A binder for the ribonuclease VapC of an Actinomycetes bacterium faces a mixed, largely helical surface, where hydrophobic side chains lie among acidic and basic ones. The chemical problem is to cover the greasy parts without stripping water from a charge that then finds no partner.

Target sequence: MTFVDTSALYALLDAGDENHERASAWFSGPARADGATLMTHNYVVVETAALVHRRIGAEGVQALLEDLIPVLDVAFVDEPLHRAAASAFLAGARRGLSLVDWASFELMRYRGILLAFAFDRDFERAGFSTVP

Starting nanobody: EVQLVESGGGLVQAGGSLRLFCAASGFTSNYAMMAWLRQAPGKRREWVALILRQGFAFYADSVKDRFTISRDNAKNTVSLQMNSLKPEDTAIYFCARIEPGNRELWGQGTQVTVSS

Co-folded model of the target and the binder:
């Protein structure tokens, strides 16, 4: 099971992103070859939709919501997860991590997910491995 | 009844080009991700290229810059332009449709043989 971060979803949709080629290669090859279960949570969906809308526009948001997100398992952040993420965010606010990042880390720890599709070193600093 | 039918396979010399086509019928929506995958003799199937409804395309490293996936949503077709073909590209090529919930539907495949 692989957690999918905003950085990866954005890199897939923006051909100008420095990570676009690496994201494309992993998503179209290794991710599909092993029948990997890709998952994320709704805070990532909201964050990515906002970013894609601003940087790419309506066609990008349509591709995100209608084509990409439907092939992911989307966990909805419940109240206990939100509170854990908010508490961690406030305790570590000076580290420059977002509330979305903390929600991702808490979800991954709770579910025992060790692997992230991400281009953000903060996942490794939090004790996870990244792909590609 | 939903169907995916591949065509355009054949024998080609190394360095040559070939274009595959996939016709989709019986679907009520164009909102699926479309793809090509291949299986060489004695090997696992591998995904080659994927394309979203809006035309965003993704490629495996082994075919990047040599293959181009495209789709025509009005005709409900997908194609794969294959350039600079190599003997290791020899495989049965399958068209696939990936629906919401990650459900996959595959065609019967078309043989591509690249001679050295």
């Amino acid at each position: 099971m692989t957690f999918v971060d905003t950085s990866a979803l954005y890199a897939l949709l923006d051909a100008g992103d420095e990570n676009h080629e690496r994201a494309s290669a992993w998503f179209s090859g290794p991710a599909r070859a092993d029948g990997a279960t890709l998952m994320t949570h709704n805070y990532v969906v909201v964050e990515t939709a906002a970013l894609v809308h601003r940087r790419i526009g309506a066609e990008g948001v349509q591709a995100l919501l209608e084509d990409l997100i439907p092939v992911l398992d989307v966990a909805f952040v419940d109240e206990p997860l939100h509170r854990a993420a908010a508490s961690a965010f406030l305790a570590g606010a000076r580290r420059g991590l977002s509330l979305v990042d903390w929600a991702s880390f808490e979800l991954m720890r709770y579910r025992g997910i060790l692997l992230a599709f991400a281009f953000d070193r903060d996942f490794e600093r939090a004790g996870f491995s990244t792909v590609p | 009844e939903v169907q995916l039918v591949e065509s355009g396979g054949g024998l080609v010399q190394a360095g040559g080009s070939l274009r595959l086509f996939c016709a989709a019928s019986g679907f009520t929506s164009n909102y699926a991700m479309m793809a090509w995958l291949r299986q060489a003799p004695g090997k696992r199937r591998e995904w080659v290229a994927l394309i979203l409804r809006q035309g965003f395309a993704f490629y495996a490293d082994s075919v990047k810059d040599r293959f181009t996936i495209s789709r025509d949503n009005a005709k409900n077709t997908v194609s794969l332009q294959m350039n600079s073909l190599k003997p290791e590209d020899t495989a049965i090529y399958f068209c696939a449709r990936i629906e919401p919930g990650n459900r996959e539907l595959w065609g019967q495949g078309t043989q591509v043989t690249v001679s050295s």

Residues are numbered sequentially along each chain, and all mutations are in the nanobody. Nothing here was measured: every structure and every effect on binding is a computed prediction. Each mutant is compared with the working design, the best so far.

## Mutant 1

P100→V/N102→R, in CDR3, is predicted to impair binding severely. Valine keeps proline's contact with target P70, but arginine loses asparagine's hydrogen bond to target R32, and binder G101 loses its backbone bond to P70. Charge repulsion or a less rigid loop could be responsible.

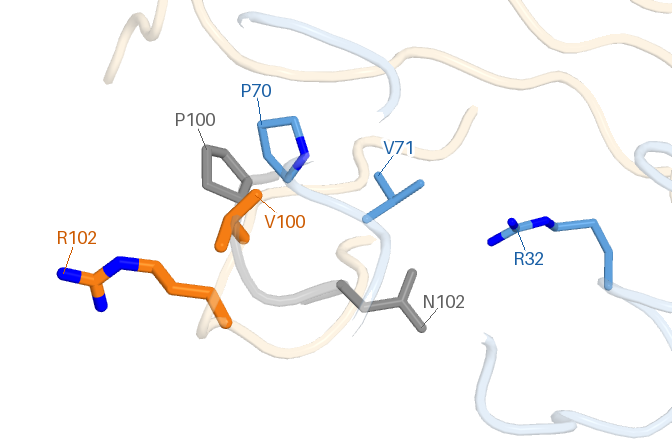
P100→V/N102→R near target R32, P70 and V71, with old side chains gray, new ones orange and target residues blue. Dashes in these pictures mark polar contacts in a single prediction; the text follows the consensus of the predictions, so the two can differ.

## Mutant 2

With F56→L, in CDR2, predicted binding is stronger. Phenylalanine lay against target L13, G60 and A63. In a shifted pose, leucine keeps L13, and the backbone at binder positions 54 and 56 hydrogen-bonds to target D67. The smaller side chain may let the loop settle around this aspartate. Leucine enters the working design.

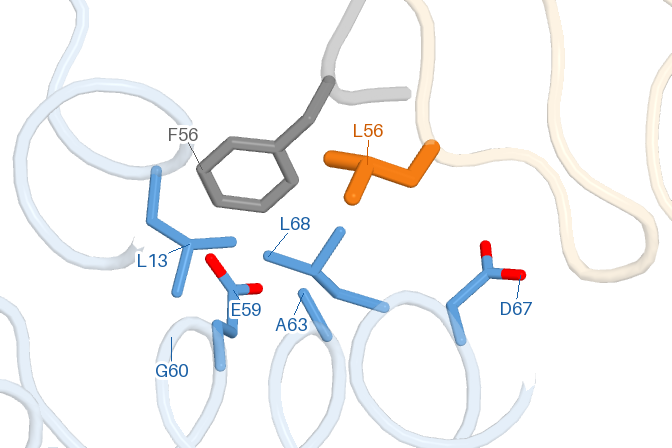
F56→L with target L13, G60, A63 and D67.

## Mutant 3

M33→A/L56→K is strongly disfavored by the calculation, which finds no reliable arrangement for the complex. Alanine removes the CDR1 methionine that met target F27, while lysine brings a charge to where leucine met target L13. Either could spoil the hydrophobic contact.

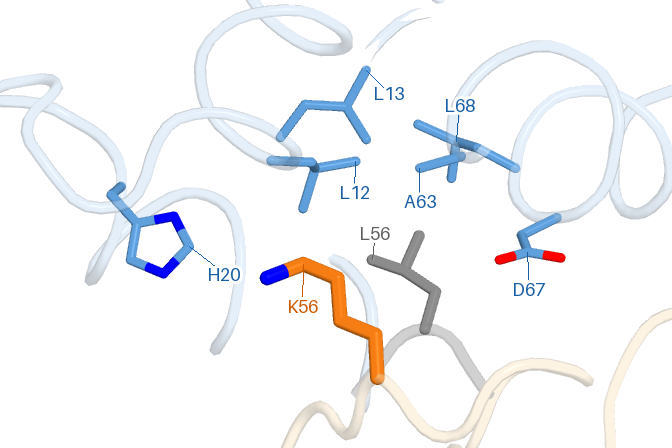
L56→K with target L12, L13 and D67.

## Mutant 4

For L50→I/G55→R, in CDR2, computed binding goes down. Leucine rested against target F27 and S28, whereas isoleucine only grazes S28 and R32. Arginine keeps glycine's backbone bond to target D67 and adds salt bridges to E66 and D67, yet these do not make the pair a gain.

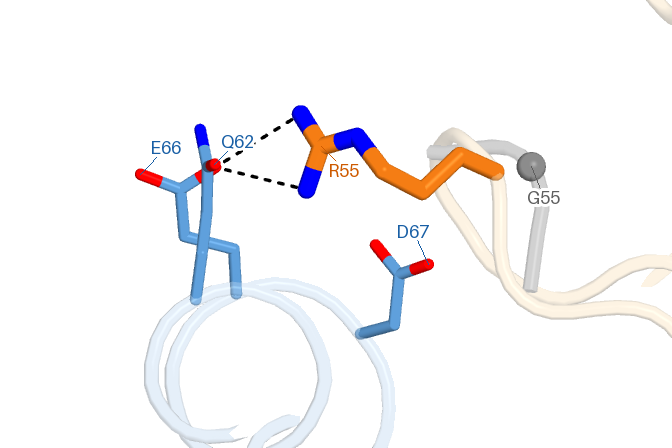
G55→R with target Q62, E66 and D67.

## Mutant 5

L52→E/Q54→R underperforms badly in silico, and its placement is uncertain. Leucine had touched target D67 and L68, and glutamine D67. A carboxylate between an aspartate and a leucine is a plausible liability, though the mutations are not separated here.

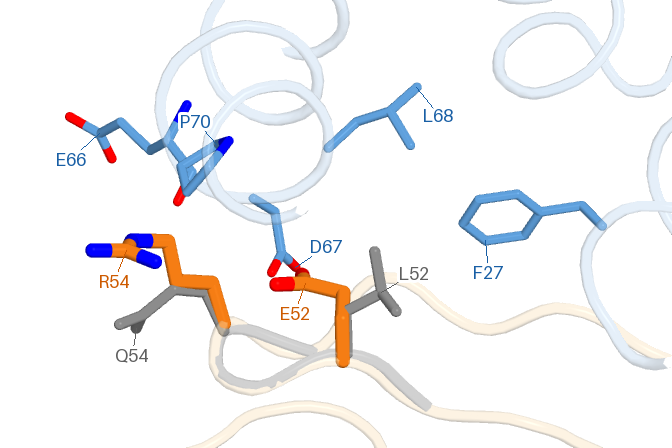
L52→E/Q54→R laid onto the earlier pose, with target F27, E66, D67 and L68.

## Mutant 6

Predicted binding is much weaker with F58→H. This CDR2 ring spanned target L12, S24 and F27. Histidine keeps L12 and hydrogen-bonds to S24, but loses F27 as the pose moves. A polar bond appears to be poor compensation for aromatic contact.

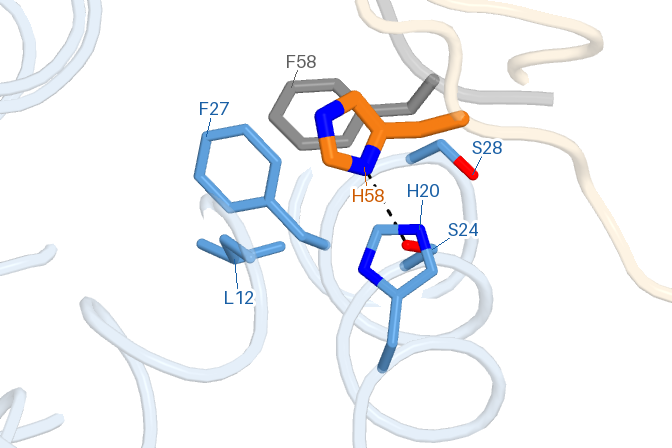
F58→H with target L12, S24 and F27.

## Mutant 7

L50→W is predicted to impair binding greatly. Tryptophan leaves leucine's partners, target F27 and S28, for L12 and S24. The nanobody shifts, and binder G55 loses its bond to target D67. The indole is probably too bulky for leucine's place.

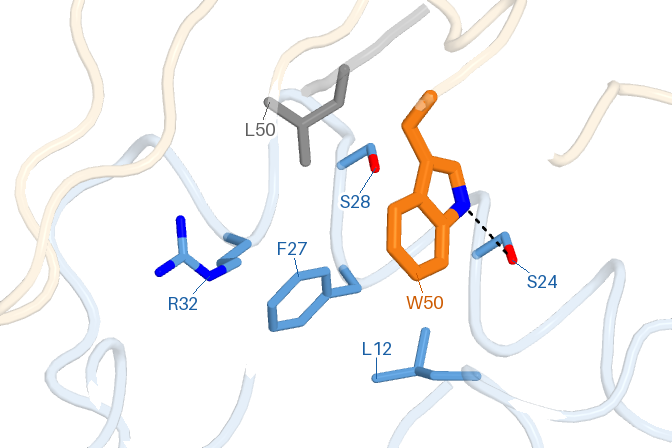
L50→W with target L12, S24, F27 and S28.

## Mutant 8

Computed binding falls sharply with L52→R, and no dependable pose emerges. Arginine might pair with target D67, but it replaces a leucine that also covered target L68. Taken with mutant 5, this suggests that charge is unwelcome here.

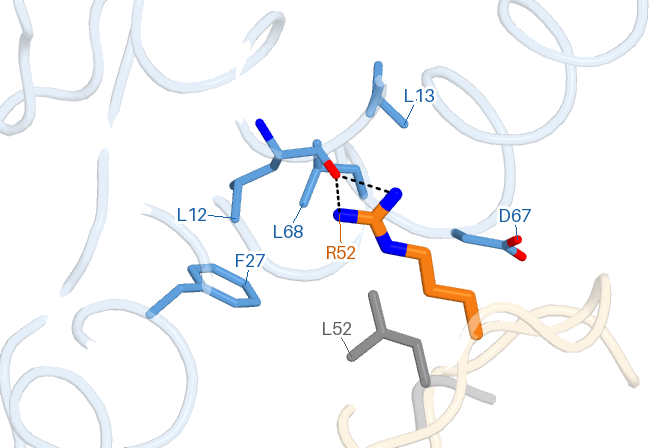
L52→R with target F27, D67 and L68.

## Mutant 9

L52→F is favored by the calculation. Phenylalanine retains leucine's contacts with target D67 and L68 and extends to F27 and V71. The ring seems to fill a hydrophobic patch that leucine only partly covered, and it joins the working design.

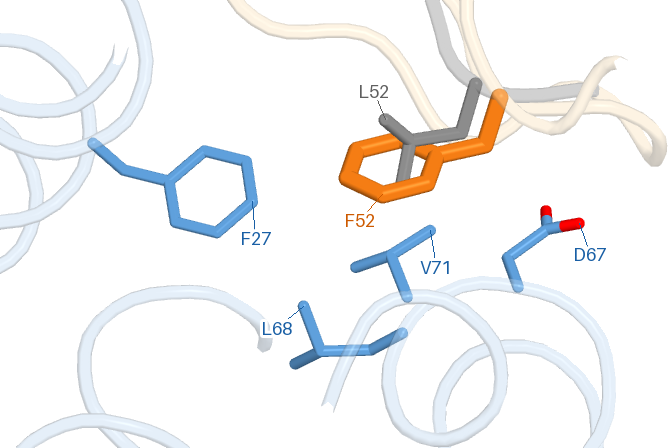
L52→F with target F27, D67, L68 and V71.

## Mutant 10

F52→Y leaves predicted binding about the same. With the added hydroxyl the pose shifts, and the ring trades target F27, L68 and V71 for L13 and A63, keeping D67. Binder M33 picks up L68, which may offset the loss. Phenylalanine stays.

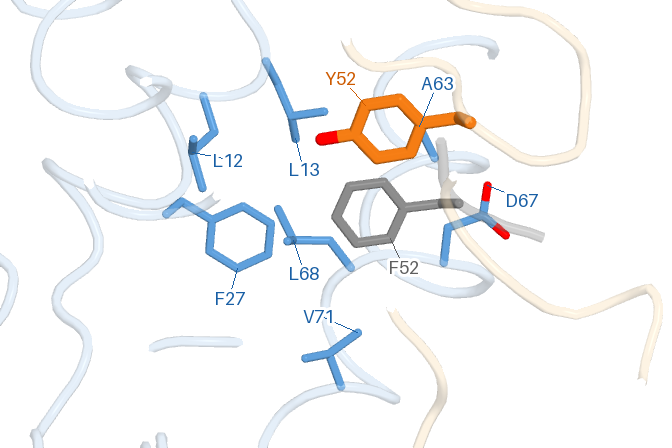
F52→Y with target L13, F27, A63, D67, L68 and V71.

## Mutant 11

R53→N/E104→M outperforms the working design in silico. The CDR2 arginine hardly reached target D67, and the CDR3 glutamate only brushed target R32. Now the backbone of N53 bonds to D67, methionine lies against R32, and binder Y31 engages target D67, P70 and V71. Shedding underused charges may help, but neither mutation can be credited alone. Both are carried forward.

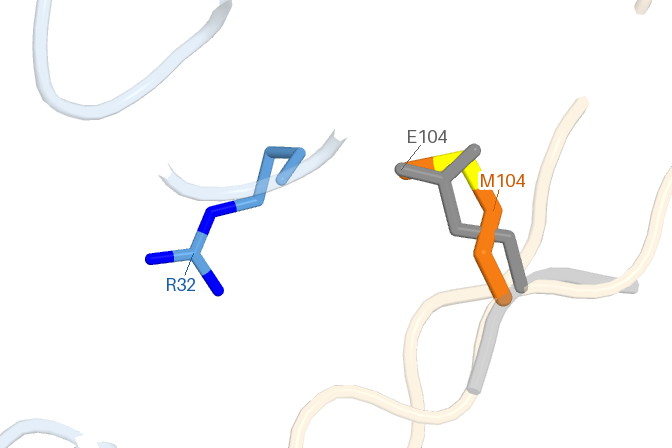
E104→M with target R32.

## Mutant 12

L50→I, now alone, has essentially no effect on computed binding. Isoleucine gives up target F27 and only skims S28, so leucine's exact fit seems dispensable. This points to G55→R as the liability in mutant 4, although the background differs. Leucine is retained.

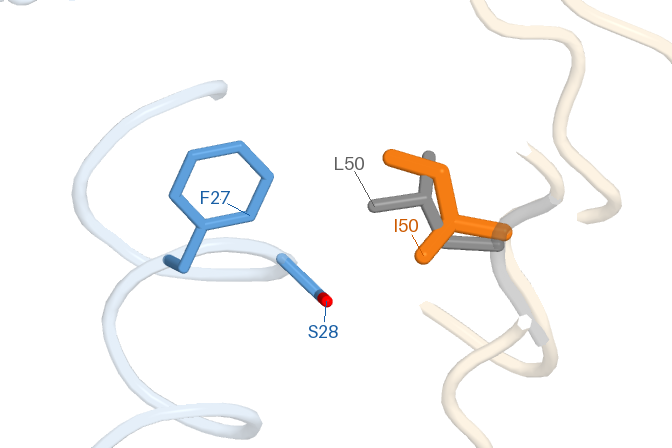
L50→I with target F27 and S28.

## Mutant 13

F58→P is heavily disfavored by the calculation. Proline keeps target H20 and S24 but loses L12 and F27, and the nanobody moves. As with histidine, the loss of F27 accompanies the decline; proline may also distort the backbone.

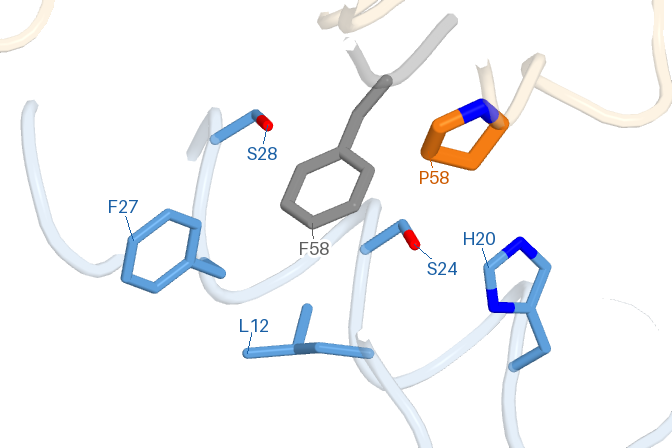
F58→P with target L12, H20, S24 and F27.

## Mutant 14

With L56→Y, predicted binding is weaker. Tyrosine rests on target A63 in an altered pose, without leucine's contact and backbone bond to target D67. The starting phenylalanine also lacked that bond, suggesting that a ring here keeps the loop from the aspartate.

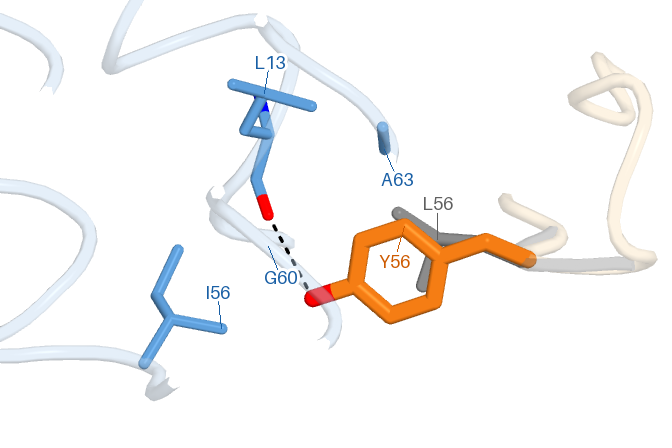
L56→Y, the old binder laid onto the new pose, with target L13, G60 and A63.

## Mutant 15

F52→W/N102→Y sends computed binding far down. Tryptophan keeps target D67 and L68 but loses F27 and V71, which the new tyrosine takes over in a shifted pose. Asparagine's hydrogen bonds to target R32 and the backbone of A31 and A36 disappear. The larger rings may compete for the same patch.

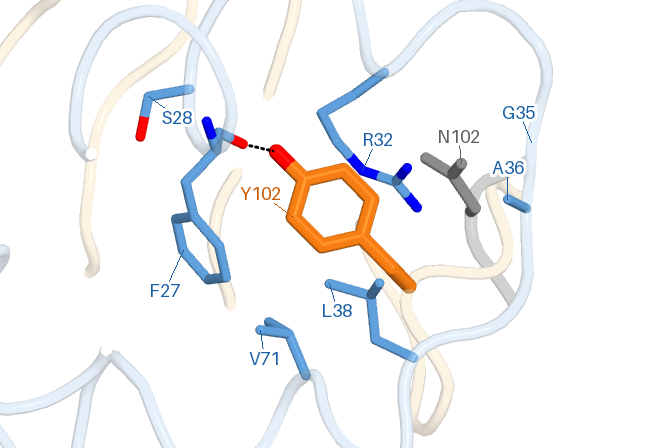
N102→Y with target F27, R32, A36 and V71.

## Mutant 16

Y31→A, in CDR1, is about neutral in silico. Tyrosine bonded to the backbone of target D67 and touched P70 and V71, while alanine makes no lasting contact. Visible contacts evidently need not contribute much. The working design keeps tyrosine.

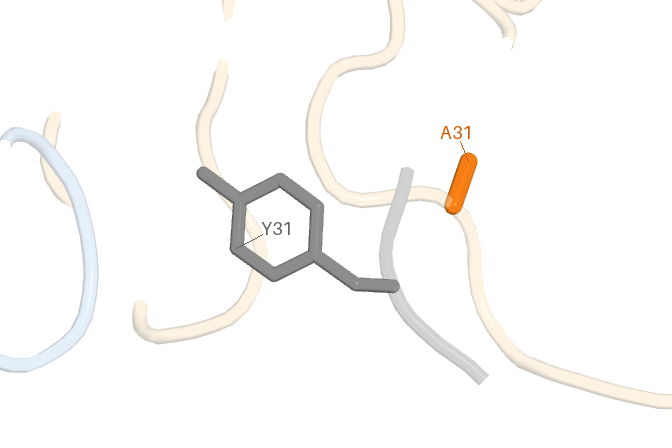
Y31→A, the old binder laid onto the new pose, with no target residue near enough to draw.

## Mutant 17

Q54→Y/L56→I is predicted to impair binding substantially. Both original residues held target D67 through their backbones. After a shift in pose, tyrosine hydrogen-bonds to target E66 instead, and isoleucine scarcely meets L13 and A63. Releasing D67 is a likely cost, whichever mutation causes it.

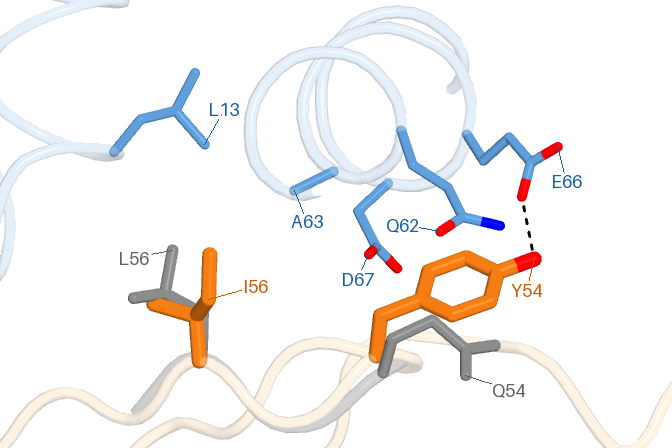
Q54→Y/L56→I, the old binder laid onto the new pose, with target L13, A63, E66 and D67.

## Mutant 18

Y31→F/N102→H underperforms in silico. Phenylalanine keeps target P70 but loses V71 and the bond to D67. Histidine still bonds to the backbone of target A36, but not to A31 or R32. Since alanine was tolerated at position 31, histidine is the likelier cause.

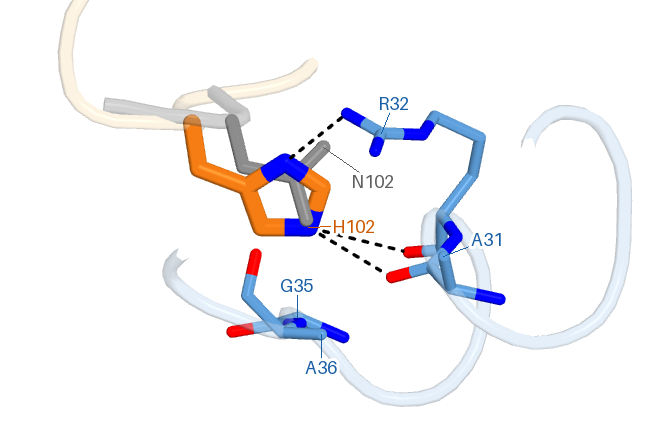
N102→H with target A31, R32, G35 and A36.

## What the target asks of a binder

The best design is mutant 11, carrying L52→F/R53→N/F56→L/E104→M. Its modelled interface is confident, and its predicted binding is much stronger than that of the starting nanobody.

Final nanobody: EVQLVESGGGLVQAGGSLRLFCAASGFTSNYAMMAWLRQAPGKRREWVALIFNQGLAFYADSVKDRFTISRDNAKNTVSLQMNSLKPEDTAIYFCARIEPGNRMLWGQGTQVTVSS

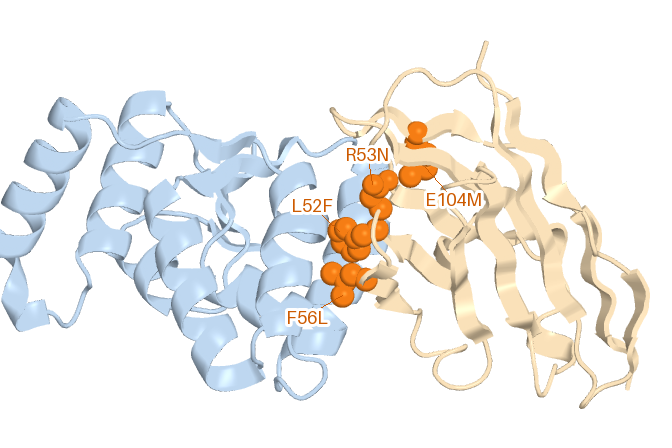
The final complex, with the target pale blue, the binder pale orange and side chains that differ from the start as orange spheres.

The predictions favor hydrophobic cover around target F27: phenylalanine at binder position 58, also reaching target L12, and phenylalanine or tyrosine at 52, where the former reaches target L68 and V71. Position 50 suits a medium aliphatic side chain, whereas the ring at 31 is dispensable.

They also favor holding target D67 with the backbone of binder residues 53 to 56, with leucine at 56 and probably glycine at 55. Near target R32, the preferred design has asparagine at 102 and methionine at 104, the latter tested only alongside N53.

The calculations argue against charge at binder position 52, tryptophan at 50, aromatic rings at 56, and histidine or proline at 58. Extra salt bridges to target E66 and D67 are no assurance of stronger predicted binding.